Engineer: The target is a hemerythrin-like domain-containing protein from Alphaproteobacteria: MDIYERIKKDHDDAREVMKKLKETTARAEKTRTELFTKFKLDMWAHHKVEEAVFYSYLRDDTKMSEDSYEALNEHHVANGLLEELDTFPVTSEEWGVKFGALSELIEHHMDEEEEDFFPKARKILSKEQADLIGDRFDARKKVVLAAIMPIDEDEVKAA

The starting nanobody, numbered sequentially along the chain, is: QVQLQESGGGLVQPGGSLRLSCAASGLTLSINVMSWYRQAPGKERELVATTLNVGNRTQYADSVKGRFTISRDNAKNTVSLQMNSLKPEDTAVYYCNLRLFLFSGDSNYWGQGTQVTVSS

Co-folded model of the target and the binder:
């Protein structure tokens, strides 16, 4: 799986969880808590890995330096809103409104990345480079998740 | 400010049981891992059991697997360690640990420890 397919897979998973979260009401406290906590872990891991293996590669000494910094800034904004939501009960009206706004920002970022960023990256990266970065994404994601909970060393060295 | 308070340590005979508890105050819904570590005299601190607040993911050291059970009450921000079939080699100071994984940076908190002594 090349880097574009790999990132899109995570984006599609995020879209599905965001859809489920938006369909909940304030009365669905248990469901919102479980889905939102899962969503935060998924986004936390995705952002760290994408920044480490994809944006960093394109940011340094390529035509995509400015595009990569813009993407990093969009991650920073989304991350800030995710952390701010931790200060509101999932049953509050404020949480629901803020999550709606956050979802729009994340969806916009993912859409622009897939529609604009990826085509530009394809002009710079060969097929072989994109495949290699995809493999690095998978390997890095295992390392990032292992830092949260200790797991078998063999799982984190597979790359 | 996050603070951790352990309880439940004590003296017990081999084969006995104890239940340790750790209450976290000031904790939010941040991604977090709560763990139990132990340190015996003259030994390095070791991980005993760990639990993530996402899903039902837990892990145990091989030396305690099948005898110890970590459980978590997210409503009370409490983690517990049920220790069964205790052996003299389980004698140690047991520490509660909390790791927060924030987008802005990680944080790490330790309790003061509670003594567990297994002897006849």
């Amino acid at each position: 799986m090349d880097i574009y397919e790999r990132i899109k897979k995570d984006h599609d998973d995020a879209r599905e969880v965001m859809k489920k979260l938006k369909e909940t009401t304030a009365r669905a406290e248990k469901t919102r808590t479980e889905l939102f906590t899962k969503f935060k872990l998924d986004m936390w891991a995705h952002h760290k890995v994408e920044e480490a293996v994809f944006y960093s590669y394109l940011r340094d000494d390529t035509k995509m330096s400015e595009d990569s910094y813009e993407a990093l800034n969009e991650h920073h904004v989304a991350n800030g809103l995710l952390e701010e939501l931790d200060t509101f009960p999932v049953t509050s009206e404020e949480w629901g409104v803020k999550f709606g706004a956050l979802s729009e920002l994340i969806e916009h970022h993912m859409d622009e990345e897939e529609e604009d960023f990826f085509p530009k990256a394809r002009k710079i990266l060969s097929k072989e480079q994109a495949d290699l970065i995809g493999d690095r994404f998978d390997a890095r994601k295992k390392v990032v998740l292992a830092a949260i909970m200790p797991i078998d060393e063999d799982e984190v060295k597979a790359a | 400010q996050v603070q951790l308070q352990e309880s439940g340590g004590g003296l017990v005979q081999p084969g006995g049981s104890l239940r340790l508890s750790c209450a976290a105050s000031g904790l939010t819904l941040s991604i977090n891992v709560m763990s139990w570590y132990r340190q015996a005299p003259g030994k390095e601190r070791e991980l005993v059991a760990t639990t993530l607040n996402v899903g039902n993911r837990t892990q145990y050291a091989d030396s305690v697997k099948g005898r110890f059970t970590i459980s978590r009450d997210n409503a009370k921000n409490t983690v517990s360690l049920q220790m069964n079939s205790l052996k003299p080699e389980d004698t140690a100071v047991y520490y509660c640990n909390l790791r927060l994984f924030l987008f802005s940076g990680d944080s790490n908190y330790w309790g003061q420890g509670t003594q567990v002594t297994v002897s006849s």

Analyst: Every structure and binding outcome here is computed, not measured.

Engineer: The binder's F101, in CDR3, rests against target W44 and I148. Would switching to the F101I variant improve our design?

Analyst: Yes, it is a predicted improvement, and we keep it. Isoleucine touches the same residues, though binder I31 loses W44. A smaller, branched side chain may fit this hydrophobic spot better.

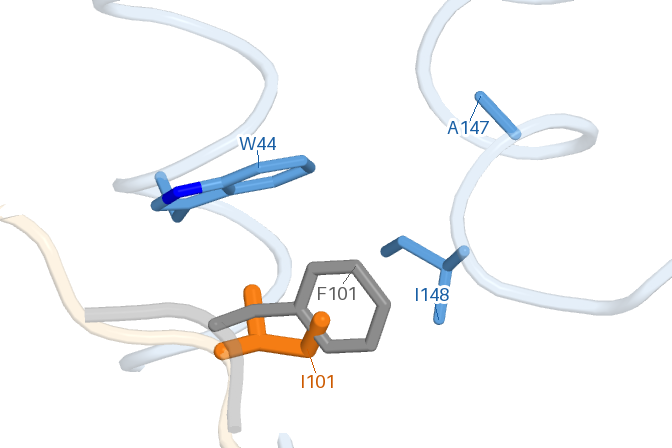
F101I beside target W44, A147 and I148, with the old side chain gray, the new one orange and the target blue. Each close-up shows one of several predicted models, with close polar atoms joined by dashes; the text goes by what most predictions agree on, which may be fewer bonds.

Engineer: Binder F103, also in CDR3, contacts target M43, W44, N79, L82 and E83. Determine whether binding rises after F103L.

Analyst: No, predicted binding falls sharply, so F103 stays. No reliable pose emerges. Leucine is hydrophobic too, but this site probably needs a broad aromatic ring.

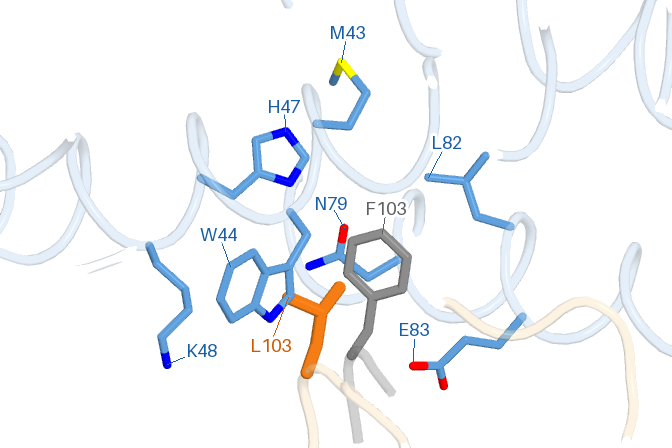
F103L near target M43, W44, N79, L82 and E83.

Engineer: In CDR1, L29 hydrogen-bonds through its backbone to target K40, while R57 in CDR2 grazes target L41 and M149. Do L29F and R57G together leave affinity intact?

Analyst: No, predicted affinity drops, and both are discarded. F29 keeps the bond and reaches target T33 and V90, but binder Q59 loses target M149. Glycine may loosen CDR2, though neither substitution is isolated.

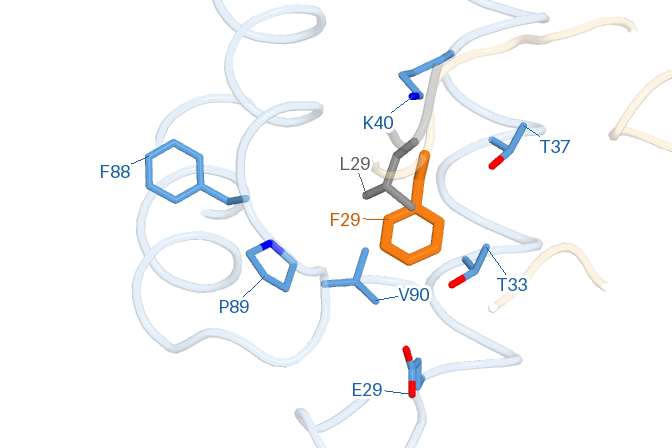
L29F near target T33, K40 and V90.

Engineer: CDR1's I31 lies against target K40 and L41, and CDR3's S104 hydrogen-bonds to target E83. Does I31L with S104D reduce affinity?

Analyst: Yes, modelled affinity decreases greatly, so we keep neither. The placement becomes uncertain. Aspartate could be repelled by E83, or leucine could fit poorly.

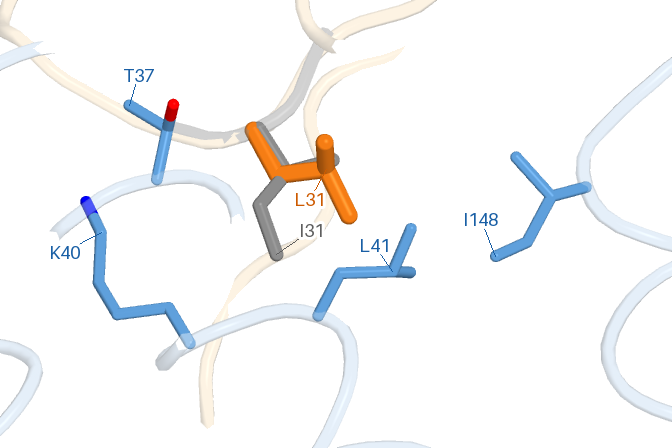
I31L laid onto the earlier design's pose, near target K40 and L41.

Engineer: T58 in CDR2 brushes target M149, and R99 in CDR3 hydrogen-bonds to the backbone of target A147 and I148. Can you tell me whether T58R with R99Y damages the interface?

Analyst: Yes, predicted binding suffers badly, with no dependable pose, and the pair is dropped. Arginine suits exposed backbone carbonyls at a helix end, and tyrosine probably cannot replace it. T58R may also contribute.

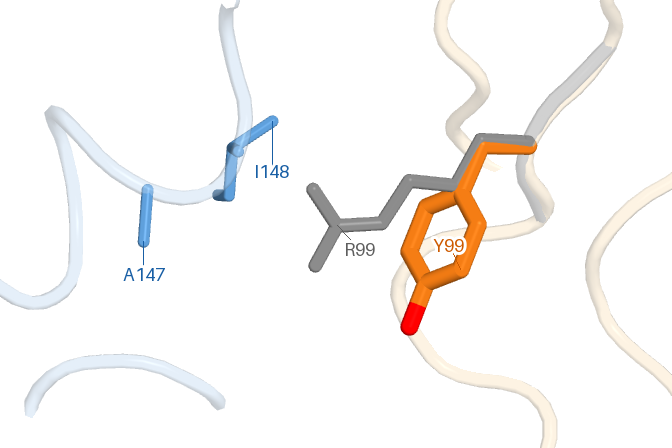
R99Y laid onto the earlier design's pose, near target A147 and I148.

Engineer: Binder L102 only skims target W44 and E83, while F103 sits among target M43, W44, N79, L82 and E83. Would a variant with L102Y and F103Y improve on the best design so far?

Analyst: Yes, the prediction improves, and both carry forward. Y102 leans on E83. Y103 shifts toward target H75 and H76, hydrogen-bonding to target E51 and H76 and, through its backbone, K48 and E83. Binder S104 loses its backbone bond to E83. The hydroxyl plausibly suits this polar patch, but either tyrosine could supply the gain.

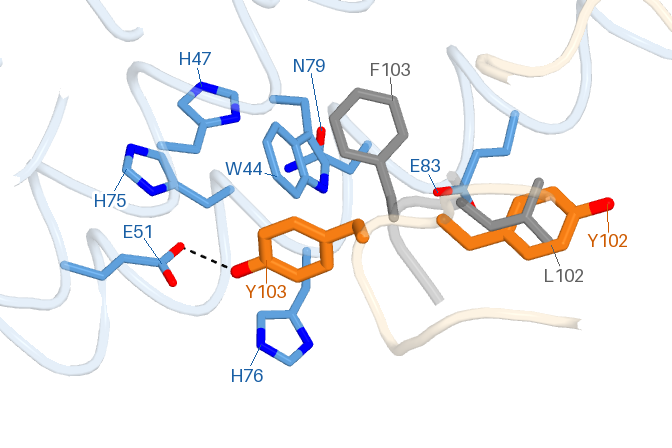
F103Y and L102Y near target W44, E51, H75, H76 and E83.

Engineer: Binder L29 now touches target T33 and bonds to K40, while neighbouring S30 hardly reaches target K40 and D86. Does binding rise after L29Y and S30Q?

Analyst: Yes, it is predicted to rise, and we adopt both. Y29 adds target F36, D86, P89 and V90, with a hydrogen bond to V90's backbone that phenylalanine did not make. Q30 settles against D86. Fuller coverage of this target loop likely helps, though the credit cannot be divided.

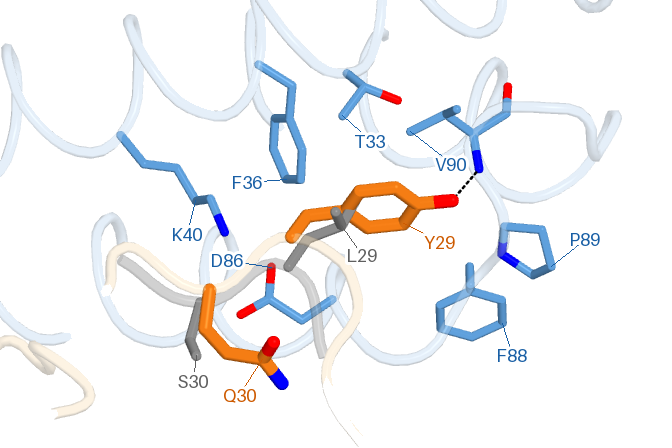
L29Y and S30Q near target T33, F36, D86, P89 and V90.

Engineer: Binder Q30 rests on target D86, and L52 in CDR2 on target M149. Does affinity survive Q30G with L52P?

Analyst: No, computed affinity drops steeply, and we reject both. The binder shifts. G30 bonds to D86 through its backbone, but P52 only grazes target I148, and binder Y29 loses target T33 and F36. Proline may distort CDR2, while glycine may loosen CDR1.

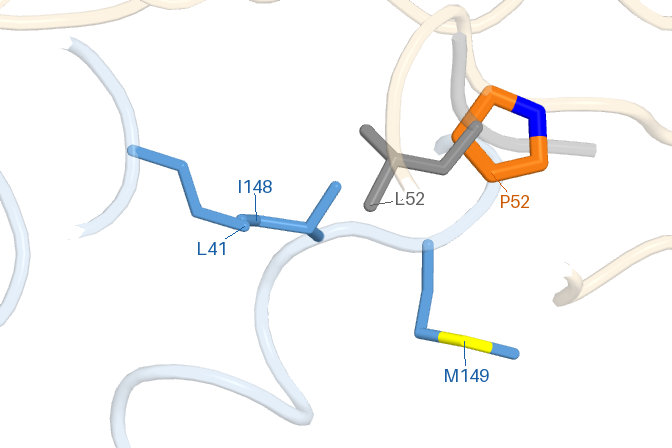
L52P near target L41, I148 and M149.

Engineer: Binder R57 lies against target M149, and D106 in CDR3 has no stable target contact. Do R57K and D106E reduce affinity?

Analyst: No, predicted affinity seems steady, so the best design so far stands. K57 still meets M149, and E106 stays unengaged. Binder I31 gains target W44, while Y103 loses some packing. Both substitutions preserve charge, which may explain the tolerance.

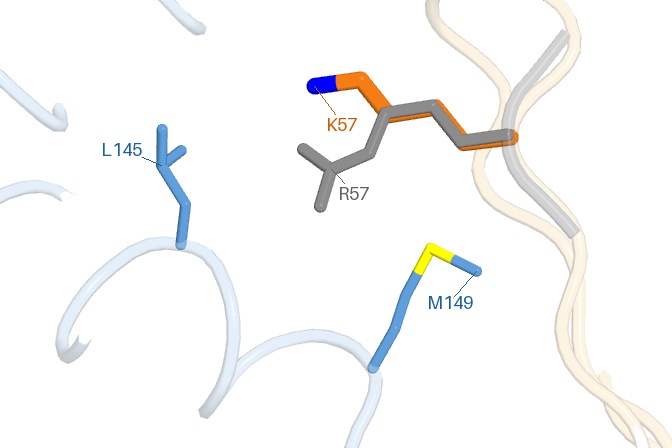
R57K near target L145 and M149.

Engineer: Binder Y102 contacts target W44 and E83, while Y103 spans target residues including E51, H75, H76 and N79. Would Y102F with Y103I damage the interface?

Analyst: Yes, binding is expected to suffer heavily, so both tyrosines stay. F102 keeps E83 but loses the backbone bond to W44, and I103 reaches only N79 and E83. Given the leucine result, losing the ring at 103 is the likelier cause.

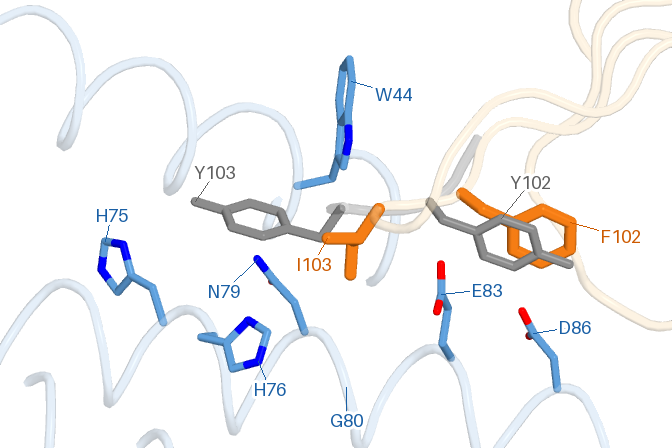
Y103I and Y102F near target W44, H75, H76, N79 and E83.

Engineer: T28 in CDR1 hydrogen-bonds to target D86's backbone, and binder D106 remains unengaged. Would T28G with D106E be an upgrade?

Analyst: Yes, a predicted improvement, and both are retained. G28 scarcely touches D86, but binder Y29 gains a backbone-to-backbone hydrogen bond with it. Glycine may let the loop settle closer. E106 still has no steady contact, although an indirect contribution is possible.

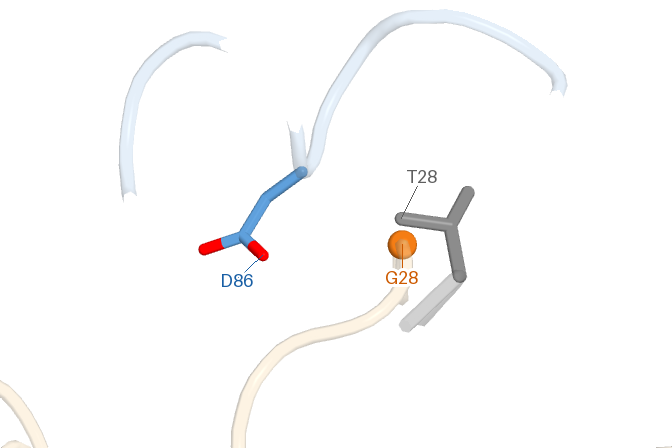
T28G beside target D86.

Engineer: Binder L52 contacts target M149, and R99 bonds to target I148's backbone. Determine whether binding rises with L52Y and R99Q.

Analyst: No, it falls a long way in the prediction, and neither is kept. There is no trustworthy pose. Tyrosine may crowd M149, and glutamine lacks arginine's reach and charge.

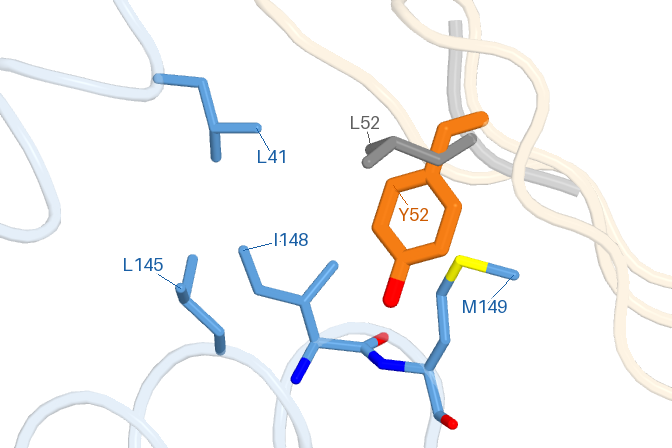
L52Y laid onto the earlier design's pose, near target I148 and M149.

Engineer: Binder R99 holds that same bond, while Y102 bonds through its backbone to target W44 and touches E83. Do R99L and Y102H leave affinity intact?

Analyst: No, modelled affinity drops drastically, without a convincing pose, so both are set aside. Leucine's side chain cannot hydrogen-bond. Every R99 replacement has fared badly, suggesting arginine matters, but each came with another substitution.

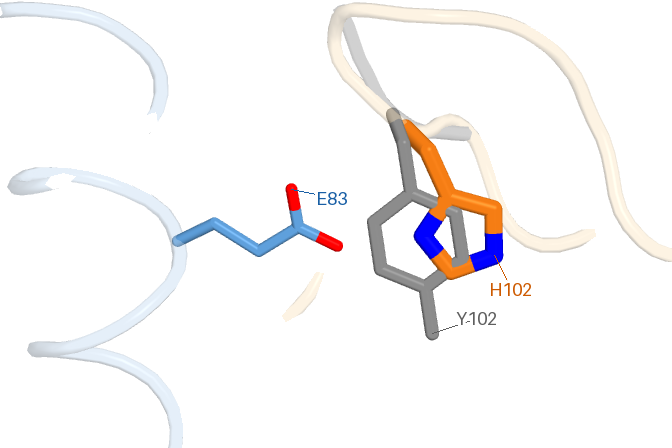
Y102H near target E83.

Engineer: Binder G28 is barely in reach of target D86, and Y103's hydrogen bonds include target E51 and H76. Does G28R with Y103F reduce affinity?

Analyst: No, computed affinity seems about level, and the best design so far is unchanged. R28 meets target D86, T87 and P89, while binder Y29 loses D86. F103 returns to its original site by target M43, W44 and L82. Either ring seems workable, though gains and losses may cancel.

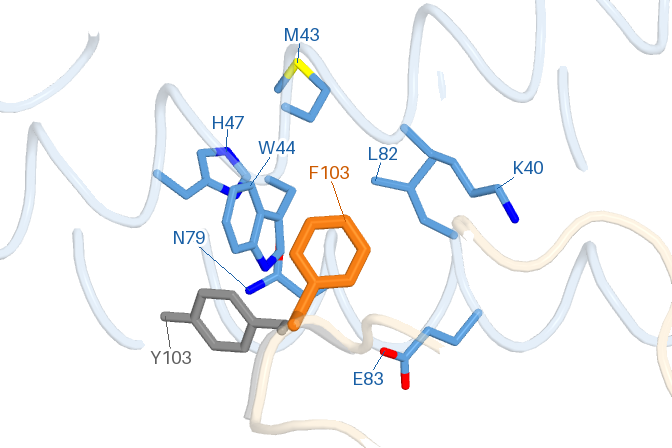
Y103F near target M43, W44, N79, L82 and E83.

Engineer: In CDR2, T50 presses on target M149 and N53 brushes target T37. Can you tell whether T50S with N53K harms the interface?

Analyst: Yes, predicted binding suffers, so we keep neither. S50 contacts target P150 instead, K53 still only brushes T37, and binder L52 and R57 lose M149. Threonine's methyl may support that cluster, though lysine could also disturb it.

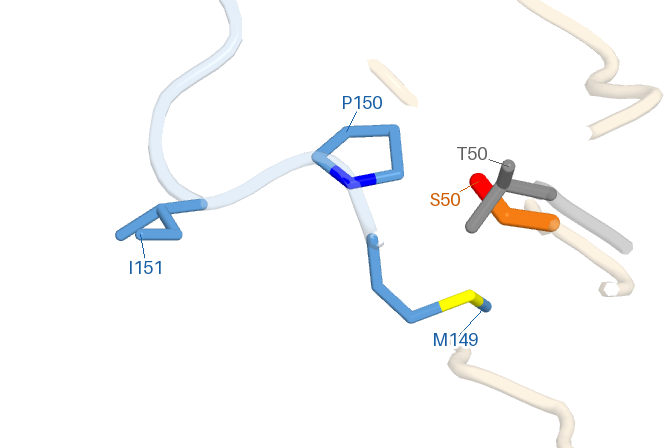
T50S near target M149, P150 and I151.

Engineer: Which design comes out best overall?

Analyst: The one carrying T28G, L29Y, S30Q, F101I, L102Y, F103Y and D106E. It is predicted to bind far better than the start, with a confidently modelled interface: QVQLQESGGGLVQPGGSLRLSCAASGLGYQINVMSWYRQAPGKERELVATTLNVGNRTQYADSVKGRFTISRDNAKNTVSLQMNSLKPEDTAVYYCNLRLIYYSGESNYWGQGTQVTVSS

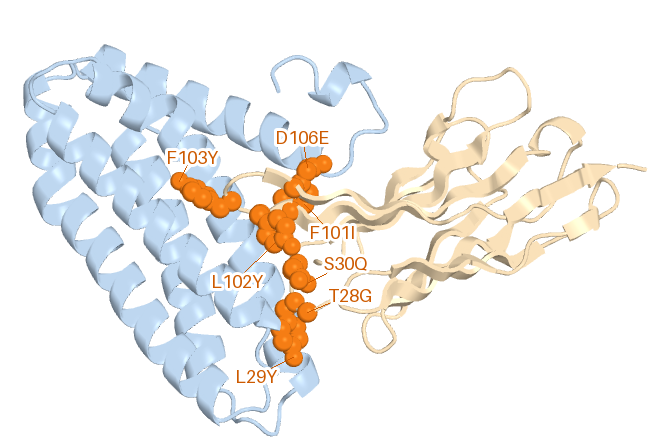
The whole final complex, with the target pale blue, the binder pale orange and side chains that differ from the start as orange spheres.

Engineer: What does this target want from a binder?

Analyst: In CDR3, the predictions favor an aromatic ring at 103, with tyrosine reaching target E51 and H76, and isoleucine at 101 against target W44. They also support tyrosine at 102 by target E83 and arginine at 99 bonding to target I148's backbone.

In CDR1, they favor tyrosine at 29 across target F36, P89 and V90, glutamine at 30 on target D86, and I31 against target K40, L41 and W44. Glycine suits 28, though arginine may serve. In CDR2, they favor keeping T50, L52 and a long, basic side chain at 57 around target M149.

The clearest thing to avoid is an aliphatic residue at 103. Replacing R99, putting proline or tyrosine at 52, or adding an acid at 104 also looks risky, though that evidence comes only from paired substitutions.